# Designing a helical minibinder against a 14-3-3 domain

The target is a eukaryotic 14-3-3 domain-containing protein, from a family known for recognizing phosphorylated partners. The site is a largely helical surface of aliphatic and aromatic side chains, bordered by charged ones. The binder is an 80-residue minibinder with three helices. All structures and changes in binding described here are computed, not measured.

Target sequence: MAVVPENLSREQYVYLAKLAEQAKRYEEMVSFMEKLVVGSAAAGSELTVEERNLLSVAYKNVIGSLWAAWRIVLSIEQKEESRVDKDRP

Starting binder: MNLAKIFEFFKLIKIIKKLLKQYVDIYANSGDDEGGKKKLKKIVKQLKKKFKELLKVKKELDDDDDDDDEFIEEMAAALQ

Structure prediction before any mutation:
Amino acid sequence: MAVVPENLSREQYVYLAKLAEQAKRYEEMVSFMEKLVVGSAAAGSELTVEERNLLSVAYKNVIGSLWAAWRIVLSIEQKEESRVDKDRP
Amino acid sequence: MNLAKIFEFFKLIKIIKKLLKQYVDIYANSGDDEGGKKKLKKIVKQLKKKFKELLKVKKELDDDDDDDDEFIEEMAAALQ
């Protein structure tokens, strides 16, 4: 049992991850799951099935968001490459 | 499940988020100047590399999840 008031328990991080999921705050969800994984490693325990499923949901959503942003960046860069400017010899 | 790979996964997500933020900031503030355009191209190269690394780690973490395969293959094809 953690007794430090500034640290949350493993079960509290699971609860917060579930709240973040329902709020569609997937970056926060990943942050809570990261803290859970750090604590699990420190305790020498493995993630439960529920915890692994939450981690998967969190990272799939974050990857999707990062990918969407990347596609926009690529579109901008391809458009800039097709336009001649004075910066290119 | 490999905890070292999970930590590597978290690290890659943070790096990609930082690179995307840097891209937006430079584009908004310095997008037209010569130095800014050079920085933007460098960031795009780094993003491509980090997304490739992210997909590799994701595959190693959850290789038995078939419903991701179409998405992962689309991303891999776009990154070649």

Each mutant is built from and compared with the reference, the best design up to that point. Mutations are always in the binder.

## The target's Tyr59 and Glu77

If the binder takes on Phe9Leu and Leu40Lys, its engagement with the target will likely be enhanced. In helix 1, Leu9 keeps the contact with target Tyr59 but gives up target Ile63, which binder Ile13 now reaches. Position 40, in helix 2, only grazes target Glu77 before and after. The smaller leucine may let its neighbor settle closer, though neither mutation is tested alone. This mutant becomes the reference.

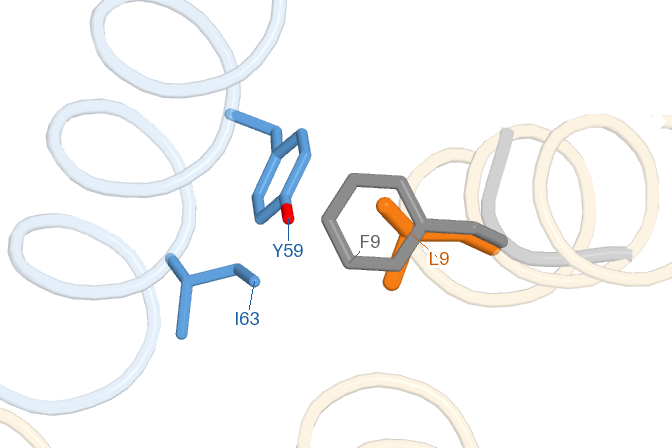
Phe9Leu beside target Tyr59 and Ile63, with the old side chain in gray, the new one in orange and target residues in blue. In every panel, a dashed line is a polar contact in that particular model; the text counts only contacts that most of the models share.

If Met1Ile and Asp62Gln are introduced, predicted binding stays about the same. At the N-terminus, isoleucine leans on target Arg52 as methionine does. In helix 2, Gln62 loses the aspartate's hydrogen bond and packing with target Tyr59, which suggests that these are dispensable. The reference is unchanged.

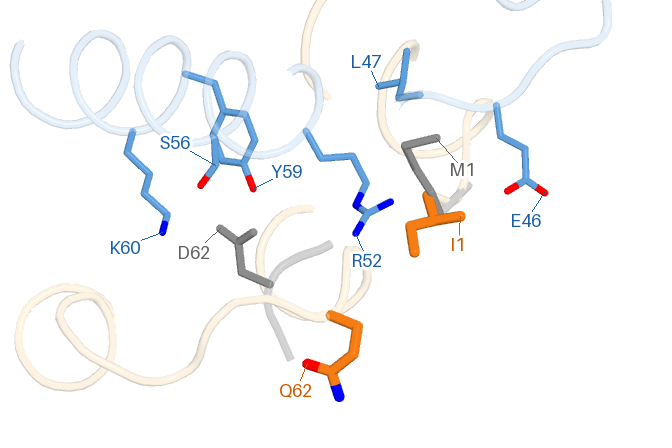
Met1Ile and Asp62Gln with nearby target residues, including Arg52, Tyr59 and Lys60.

For Tyr23Leu with Ala78Ile, the binding outlook is likely negative. In helix 1, Tyr23 rests against target Val73 and hydrogen-bonds to target Glu77, while leucine retains only Val73. In helix 3, Ile78 meets target Trp67 just as alanine does. The lost tyrosine is the more plausible cause, even though binder Tyr27 picks up a hydrogen bond to that glutamate. Both mutations are dropped.

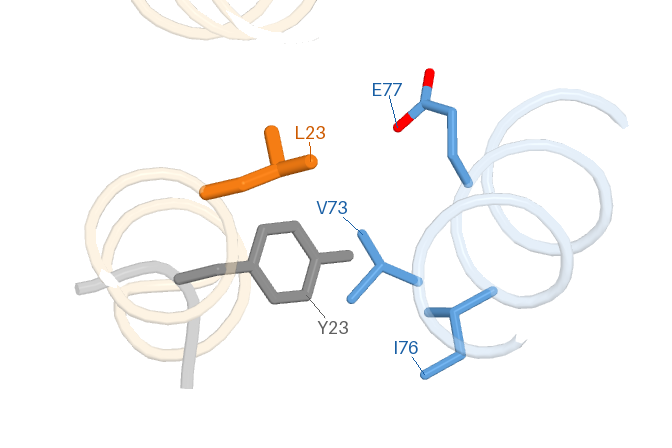
Tyr23Leu beside target Val73, Ile76 and Glu77.

## Helix 3 and the target's valine patch

The mutant combining Phe71Met, Glu74Leu and Ala78Asp is predicted to preserve affinity. Within helix 3, Met71 leaves target Trp67 and only brushes target Ile63 and Gly64. Leu74 forfeits a salt bridge to target Arg71, while Asp78 stays against the tryptophan. This helix appears tolerant, but with no gain the reference stands.

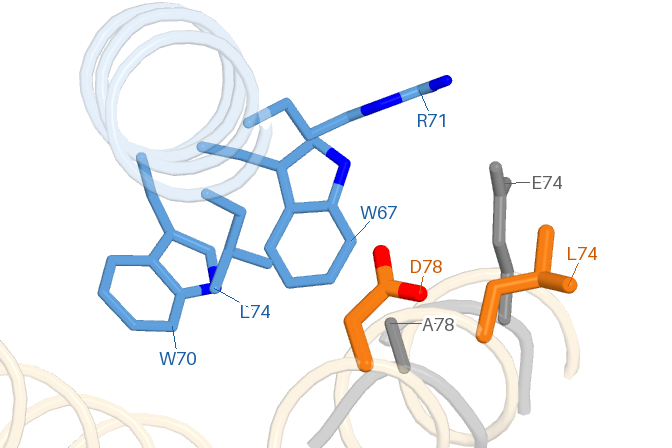
Ala78Asp and Glu74Leu near target Trp67, Trp70, Arg71 and Leu74.

With Phe7Lys and Asp65Glu, engagement will likely be preserved. Phe7, in helix 1, covers target Val37, Val38 and Ala41, and Asp65, in helix 2, pairs with target Lys60. Neither replacement holds a lasting contact. The contacts do not explain why these losses cost so little, and neither mutation is kept.

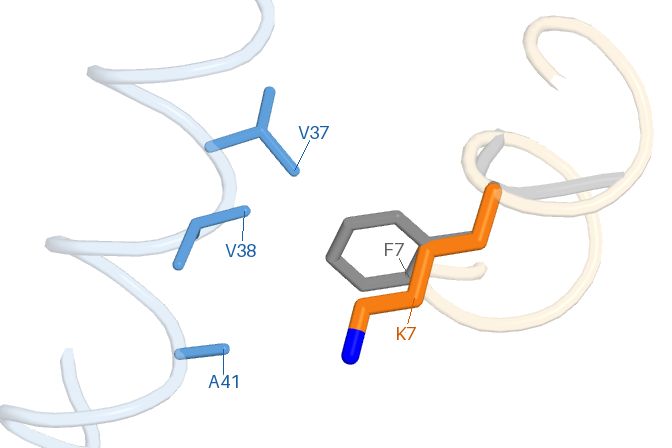
Phe7Lys beside target Val37, Val38 and Ala41.

Introducing Phe71Leu alone leaves predicted binding about where it is. Leucine takes the ring's place against target Trp67, so an aliphatic side chain seems sufficient. Binder Leu79 slips off target Trp70 without apparent cost. The reference remains the same.

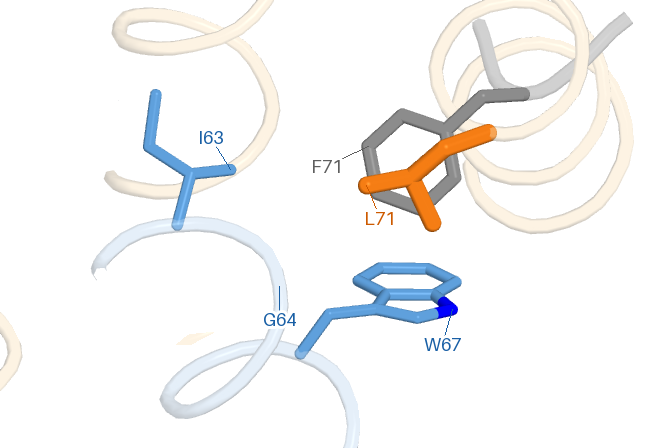
Phe71Leu among target Ile63, Gly64 and Trp67.

## The target's central hydrophobic surface

For Phe7Met, Leu9Trp and Lys58Phe together, the outlook is weaker predicted binding. Met7 keeps the target's two valines but loses Ala41. Trp9 extends from target Tyr59 to Val30 and Ile63, and Phe58, in helix 2, adds target Lys60 to the Tyr59 and Ile63 that lysine touches. Meanwhile, binder Ile13 loses target Ile63, and binder Asp62 loses its hydrogen bond to target Tyr59. Two new rings may crowd this patch, but the cause is not isolated. All three mutations are discarded.

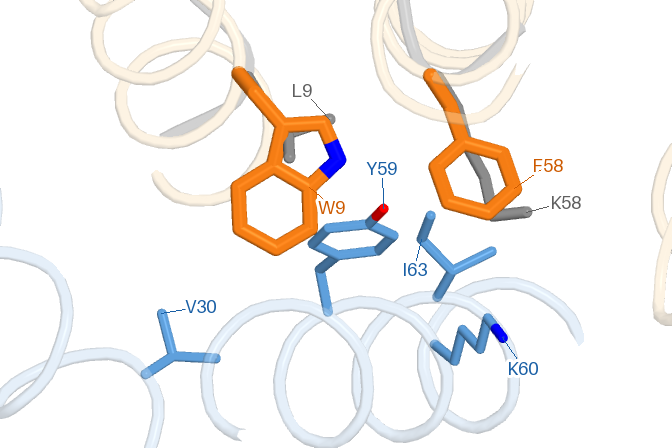
Lys58Phe and Leu9Trp around target Val30, Tyr59, Lys60 and Ile63.

The Lys48Trp and Asp65Tyr mutant is expected to leave affinity essentially unchanged. In helix 2, Trp48 lies against target Trp70, as the lysine already does, presumably through its hydrocarbon stem. Tyr65 finds no stable partner. Binder Asp62 takes over the pairing with target Lys60 from positions 65 and 68, suggesting that these acidic residues can cover for one another. The mutant is not adopted.

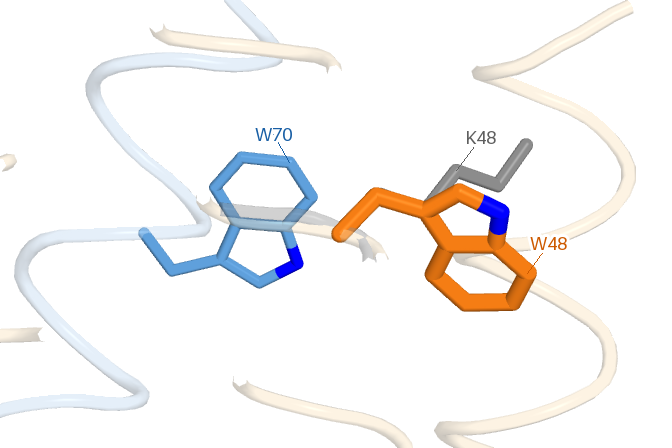
Lys48Trp beside target Trp70.

If the binder carries Phe7Trp, Phe10Thr and Leu79Ser, engagement will likely be impaired. Trp7 fails to settle on the target's valine patch. In helix 1, Thr10 gains a hydrogen bond to target Tyr59 but loses the ring's contacts with target Val30 and Leu55, and binder Lys14 loses its salt bridge to target Glu34. In helix 3, Ser79 gives up target Trp70 and scarcely reaches Trp67. Reduced hydrophobic burial is a reasonable explanation, and the reference is retained.

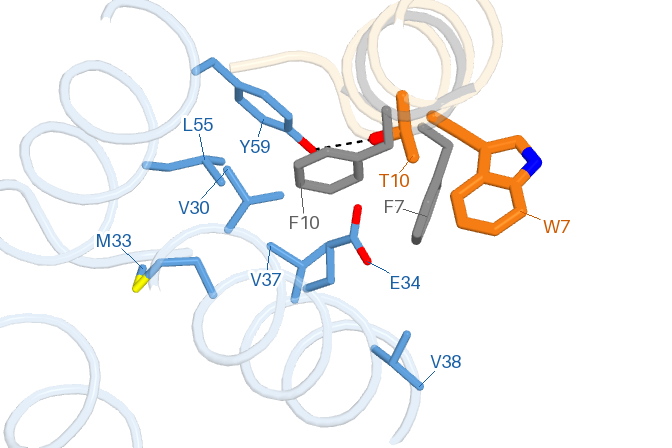
Phe10Thr and Phe7Trp near target Val30, Glu34, Val37, Val38, Leu55 and Tyr59.

If Ile13Met, Asp63Gly and Phe71Leu are introduced, binding is predicted to improve. Met13 keeps target Val62, Ile63 and Leu66 and also reaches Tyr59, as might suit a longer, flexible side chain. Binder position 63, in helix 2, has no persistent contact either way. Leu71 stays on target Trp67, and binder Met75 gains target Ile63. Since Phe71Leu is neutral alone, Met13 is the likeliest contributor, although Gly63 could act through the backbone. All three enter the reference.

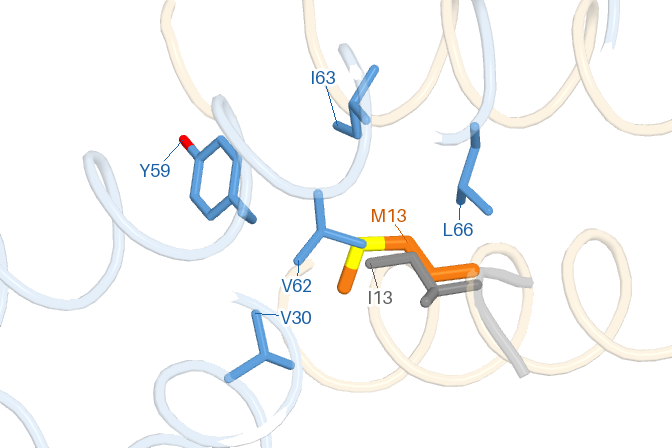
Ile13Met among target Val30, Tyr59, Val62, Ile63 and Leu66.

## The target's C-terminal edge and the length of helix 1

The binding outlook for Lys37Arg is likely neutral. In helix 2, lysine only skims target Val84, while arginine lies near the like-charged target Arg88. Neither makes a productive contact at this edge, and Lys37 stays.

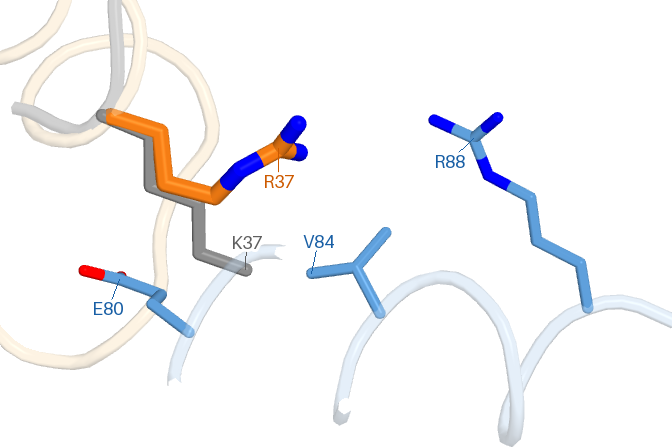
Lys37Arg near target Glu80, Val84 and Arg88.

The mutant with Phe7Val, Leu9Phe and Met75Leu is predicted to lower affinity sharply. Val7 keeps only a glancing contact with target Val37. Phe9 reclaims target Ile63 while binder Met13 loses it, echoing the effect of Trp9. In helix 3, Leu75 trades target Ile63 for Trp70, and binder Ala78 and Leu79 leave target Trp67. Because Lys7 is tolerated, the uncovered valine patch is unlikely to be the whole cause, and disturbed central packing may matter more. None of these mutations is kept.

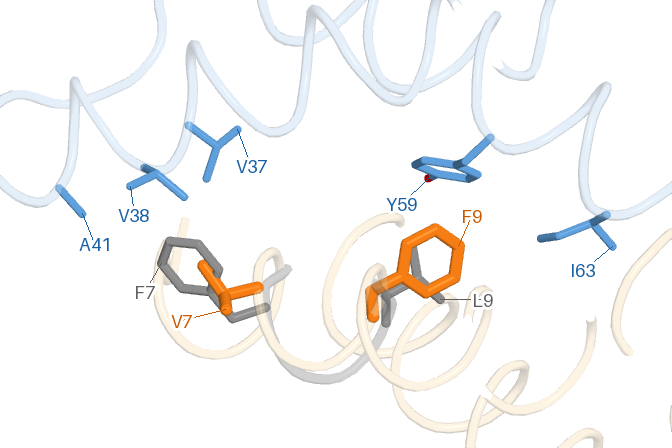
Leu9Phe and Phe7Val with target Val37, Val38, Ala41, Tyr59 and Ile63.

With Ile6Phe, Tyr23Phe and Leu54Val, engagement will likely be weakened. In helix 1, Phe6 keeps target Leu55 but swaps Val37 for Tyr59. In helix 2, Val54 still touches target Ile63. Phe23 retains target Val73 and Ile76 but, lacking a hydroxyl, loses Glu77. Both mutants that remove this hydrogen bond fare worse, which suggests that it matters, though both carry other mutations. The reference stands.

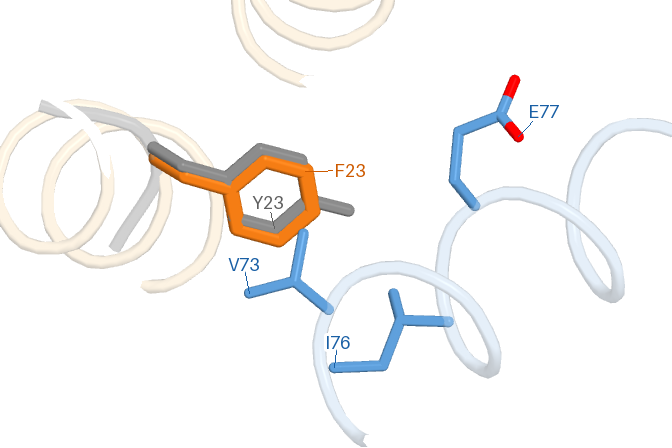
Tyr23Phe beside target Val73, Ile76 and Glu77.

## The target's Lys60, tryptophans and Glu27

Introducing Lys58Tyr is predicted to strengthen binding. The ring keeps target Tyr59 and Ile63 and adds Lys60. Binder Asp62 gains packing and a salt bridge with that lysine, and binder Leu71 reaches target Ile63. Tyrosine probably helps by offering a broader surface and removing a positive charge beside the target's lysine. Phe58 makes the same contacts, so its earlier setback may stem from the accompanying mutations or the missing hydroxyl. Tyr58 joins the reference.

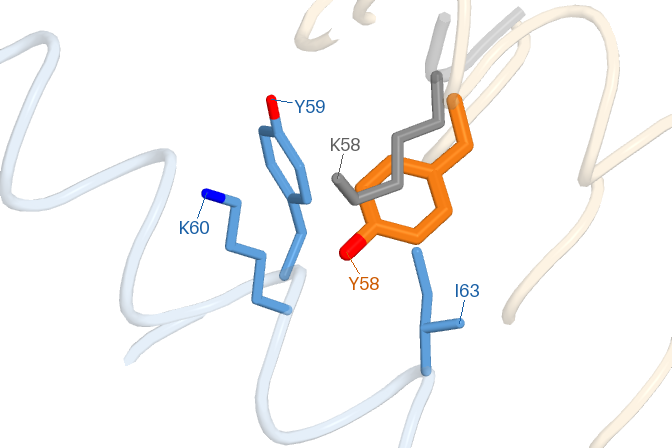
Lys58Tyr against target Tyr59, Lys60 and Ile63.

For Glu74Asp, the outlook is little change in predicted binding. Glu74 rests against and hydrogen-bonds to target Trp67, and forms a salt bridge with target Arg71. The shorter aspartate merely brushes the tryptophan. As with Leu74, losing these polar contacts seems cheap, perhaps because water competes for them. Glu74 is retained.

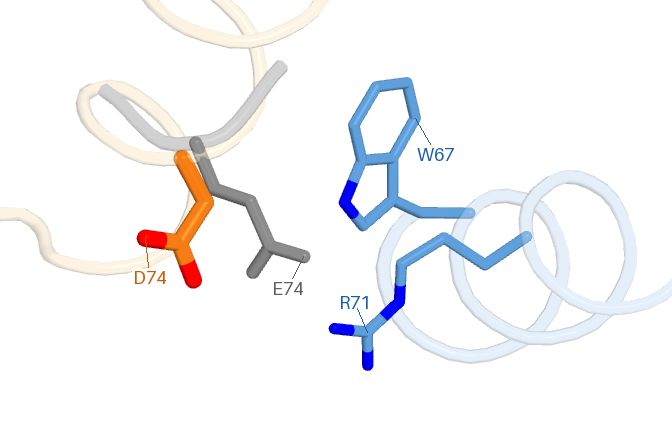
Glu74Asp near target Trp67 and Arg71.

Tyr58Glu is predicted to lower affinity. Glutamate still touches target Tyr59 and Ile63 but loses Lys60, despite their opposite charges. Binder Asp62 also stops nestling against that lysine, and binder Glu74 leaves target Trp67. The position therefore seems to reward the ring's surface more than charge complementarity. Tyr58 stays.

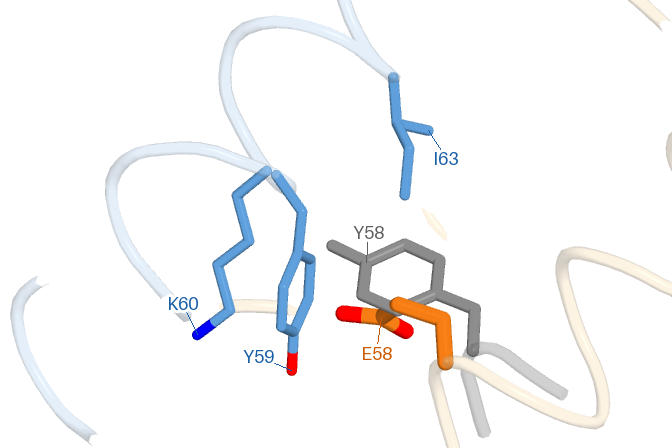
Tyr58Glu beside target Tyr59, Lys60 and Ile63.

If the binder takes on Leu47Met, engagement will likely be preserved. Both side chains sit against target Trp70 from helix 2, and methionine's extra reach finds no new partner. The reference keeps leucine.

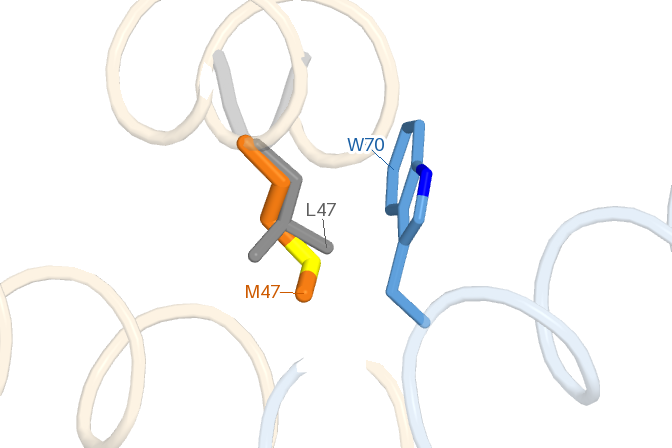
Leu47Met beside target Trp70.

If Lys17Gln and Ala78Lys are introduced, predicted binding stays about level. In helix 1, Gln17 exchanges a salt bridge with target Glu27 for contact with target Leu66. Lys78 remains on target Trp67 but brings its charge close to target Arg71. Either both mutations are mild or their effects offset, and neither is carried forward.

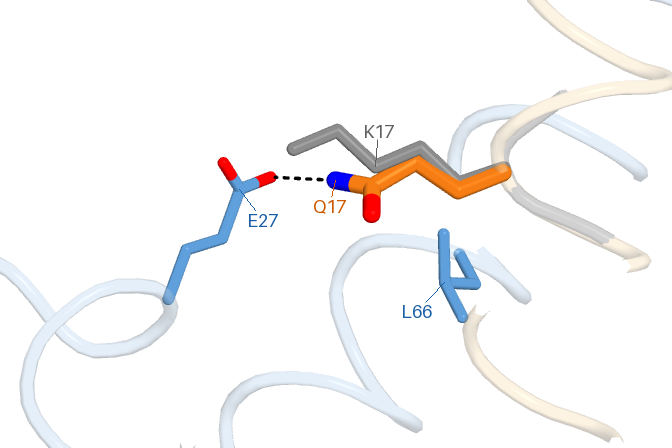
Lys17Gln near target Glu27 and Leu66.

## The complete interface

The best design carries Phe9Leu, Ile13Met, Leu40Lys, Lys58Tyr, Asp63Gly and Phe71Leu. Its predicted binding is far better than that of the starting binder, and its interface is modelled with confidence.

Final binder: MNLAKIFELFKLMKIIKKLLKQYVDIYANSGDDEGGKKKKKKIVKQLKKKFKELLKVYKELDGDDDDDDELIEEMAAALQ

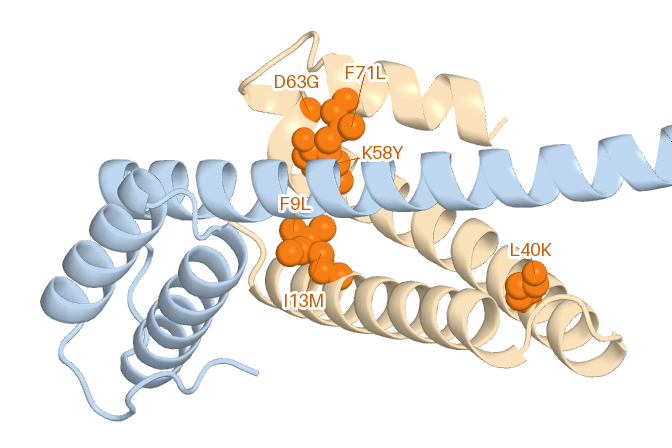
The whole final complex, with the target in pale blue, the binder in pale orange and side chains that differ from the start as orange spheres.

The predictions favor close hydrophobic packing around target Tyr59, Val62, Ile63 and Leu66. On the binder, this means a modest aliphatic side chain at 9, a flexible methionine at 13 and tyrosine at 58. Only the tyrosine's benefit is shown in isolation.

Around this center, the favored binder keeps Phe10 against target Val30 and Leu55, and Tyr23 hydrogen-bonded to target Glu77. Binder Phe51, never varied, spans target Leu66, Trp67 and Trp70. Binder positions 47 and 71 accept leucine or methionine, and Met75 bridges target Ile63 and Trp67.

Salt bridges line the border, including binder Lys40 with target Glu80 and binder Asp62 with target Lys60. Those removed from binder positions 17, 65 and 74 appear expendable, and position 78 tolerates either charge.

The predictions argue against glutamate at binder position 58. Less certainly, because the mutations come in groups, they also disfavor large rings at 9, a small polar residue at 10 and loss of the tyrosine hydroxyl at 23.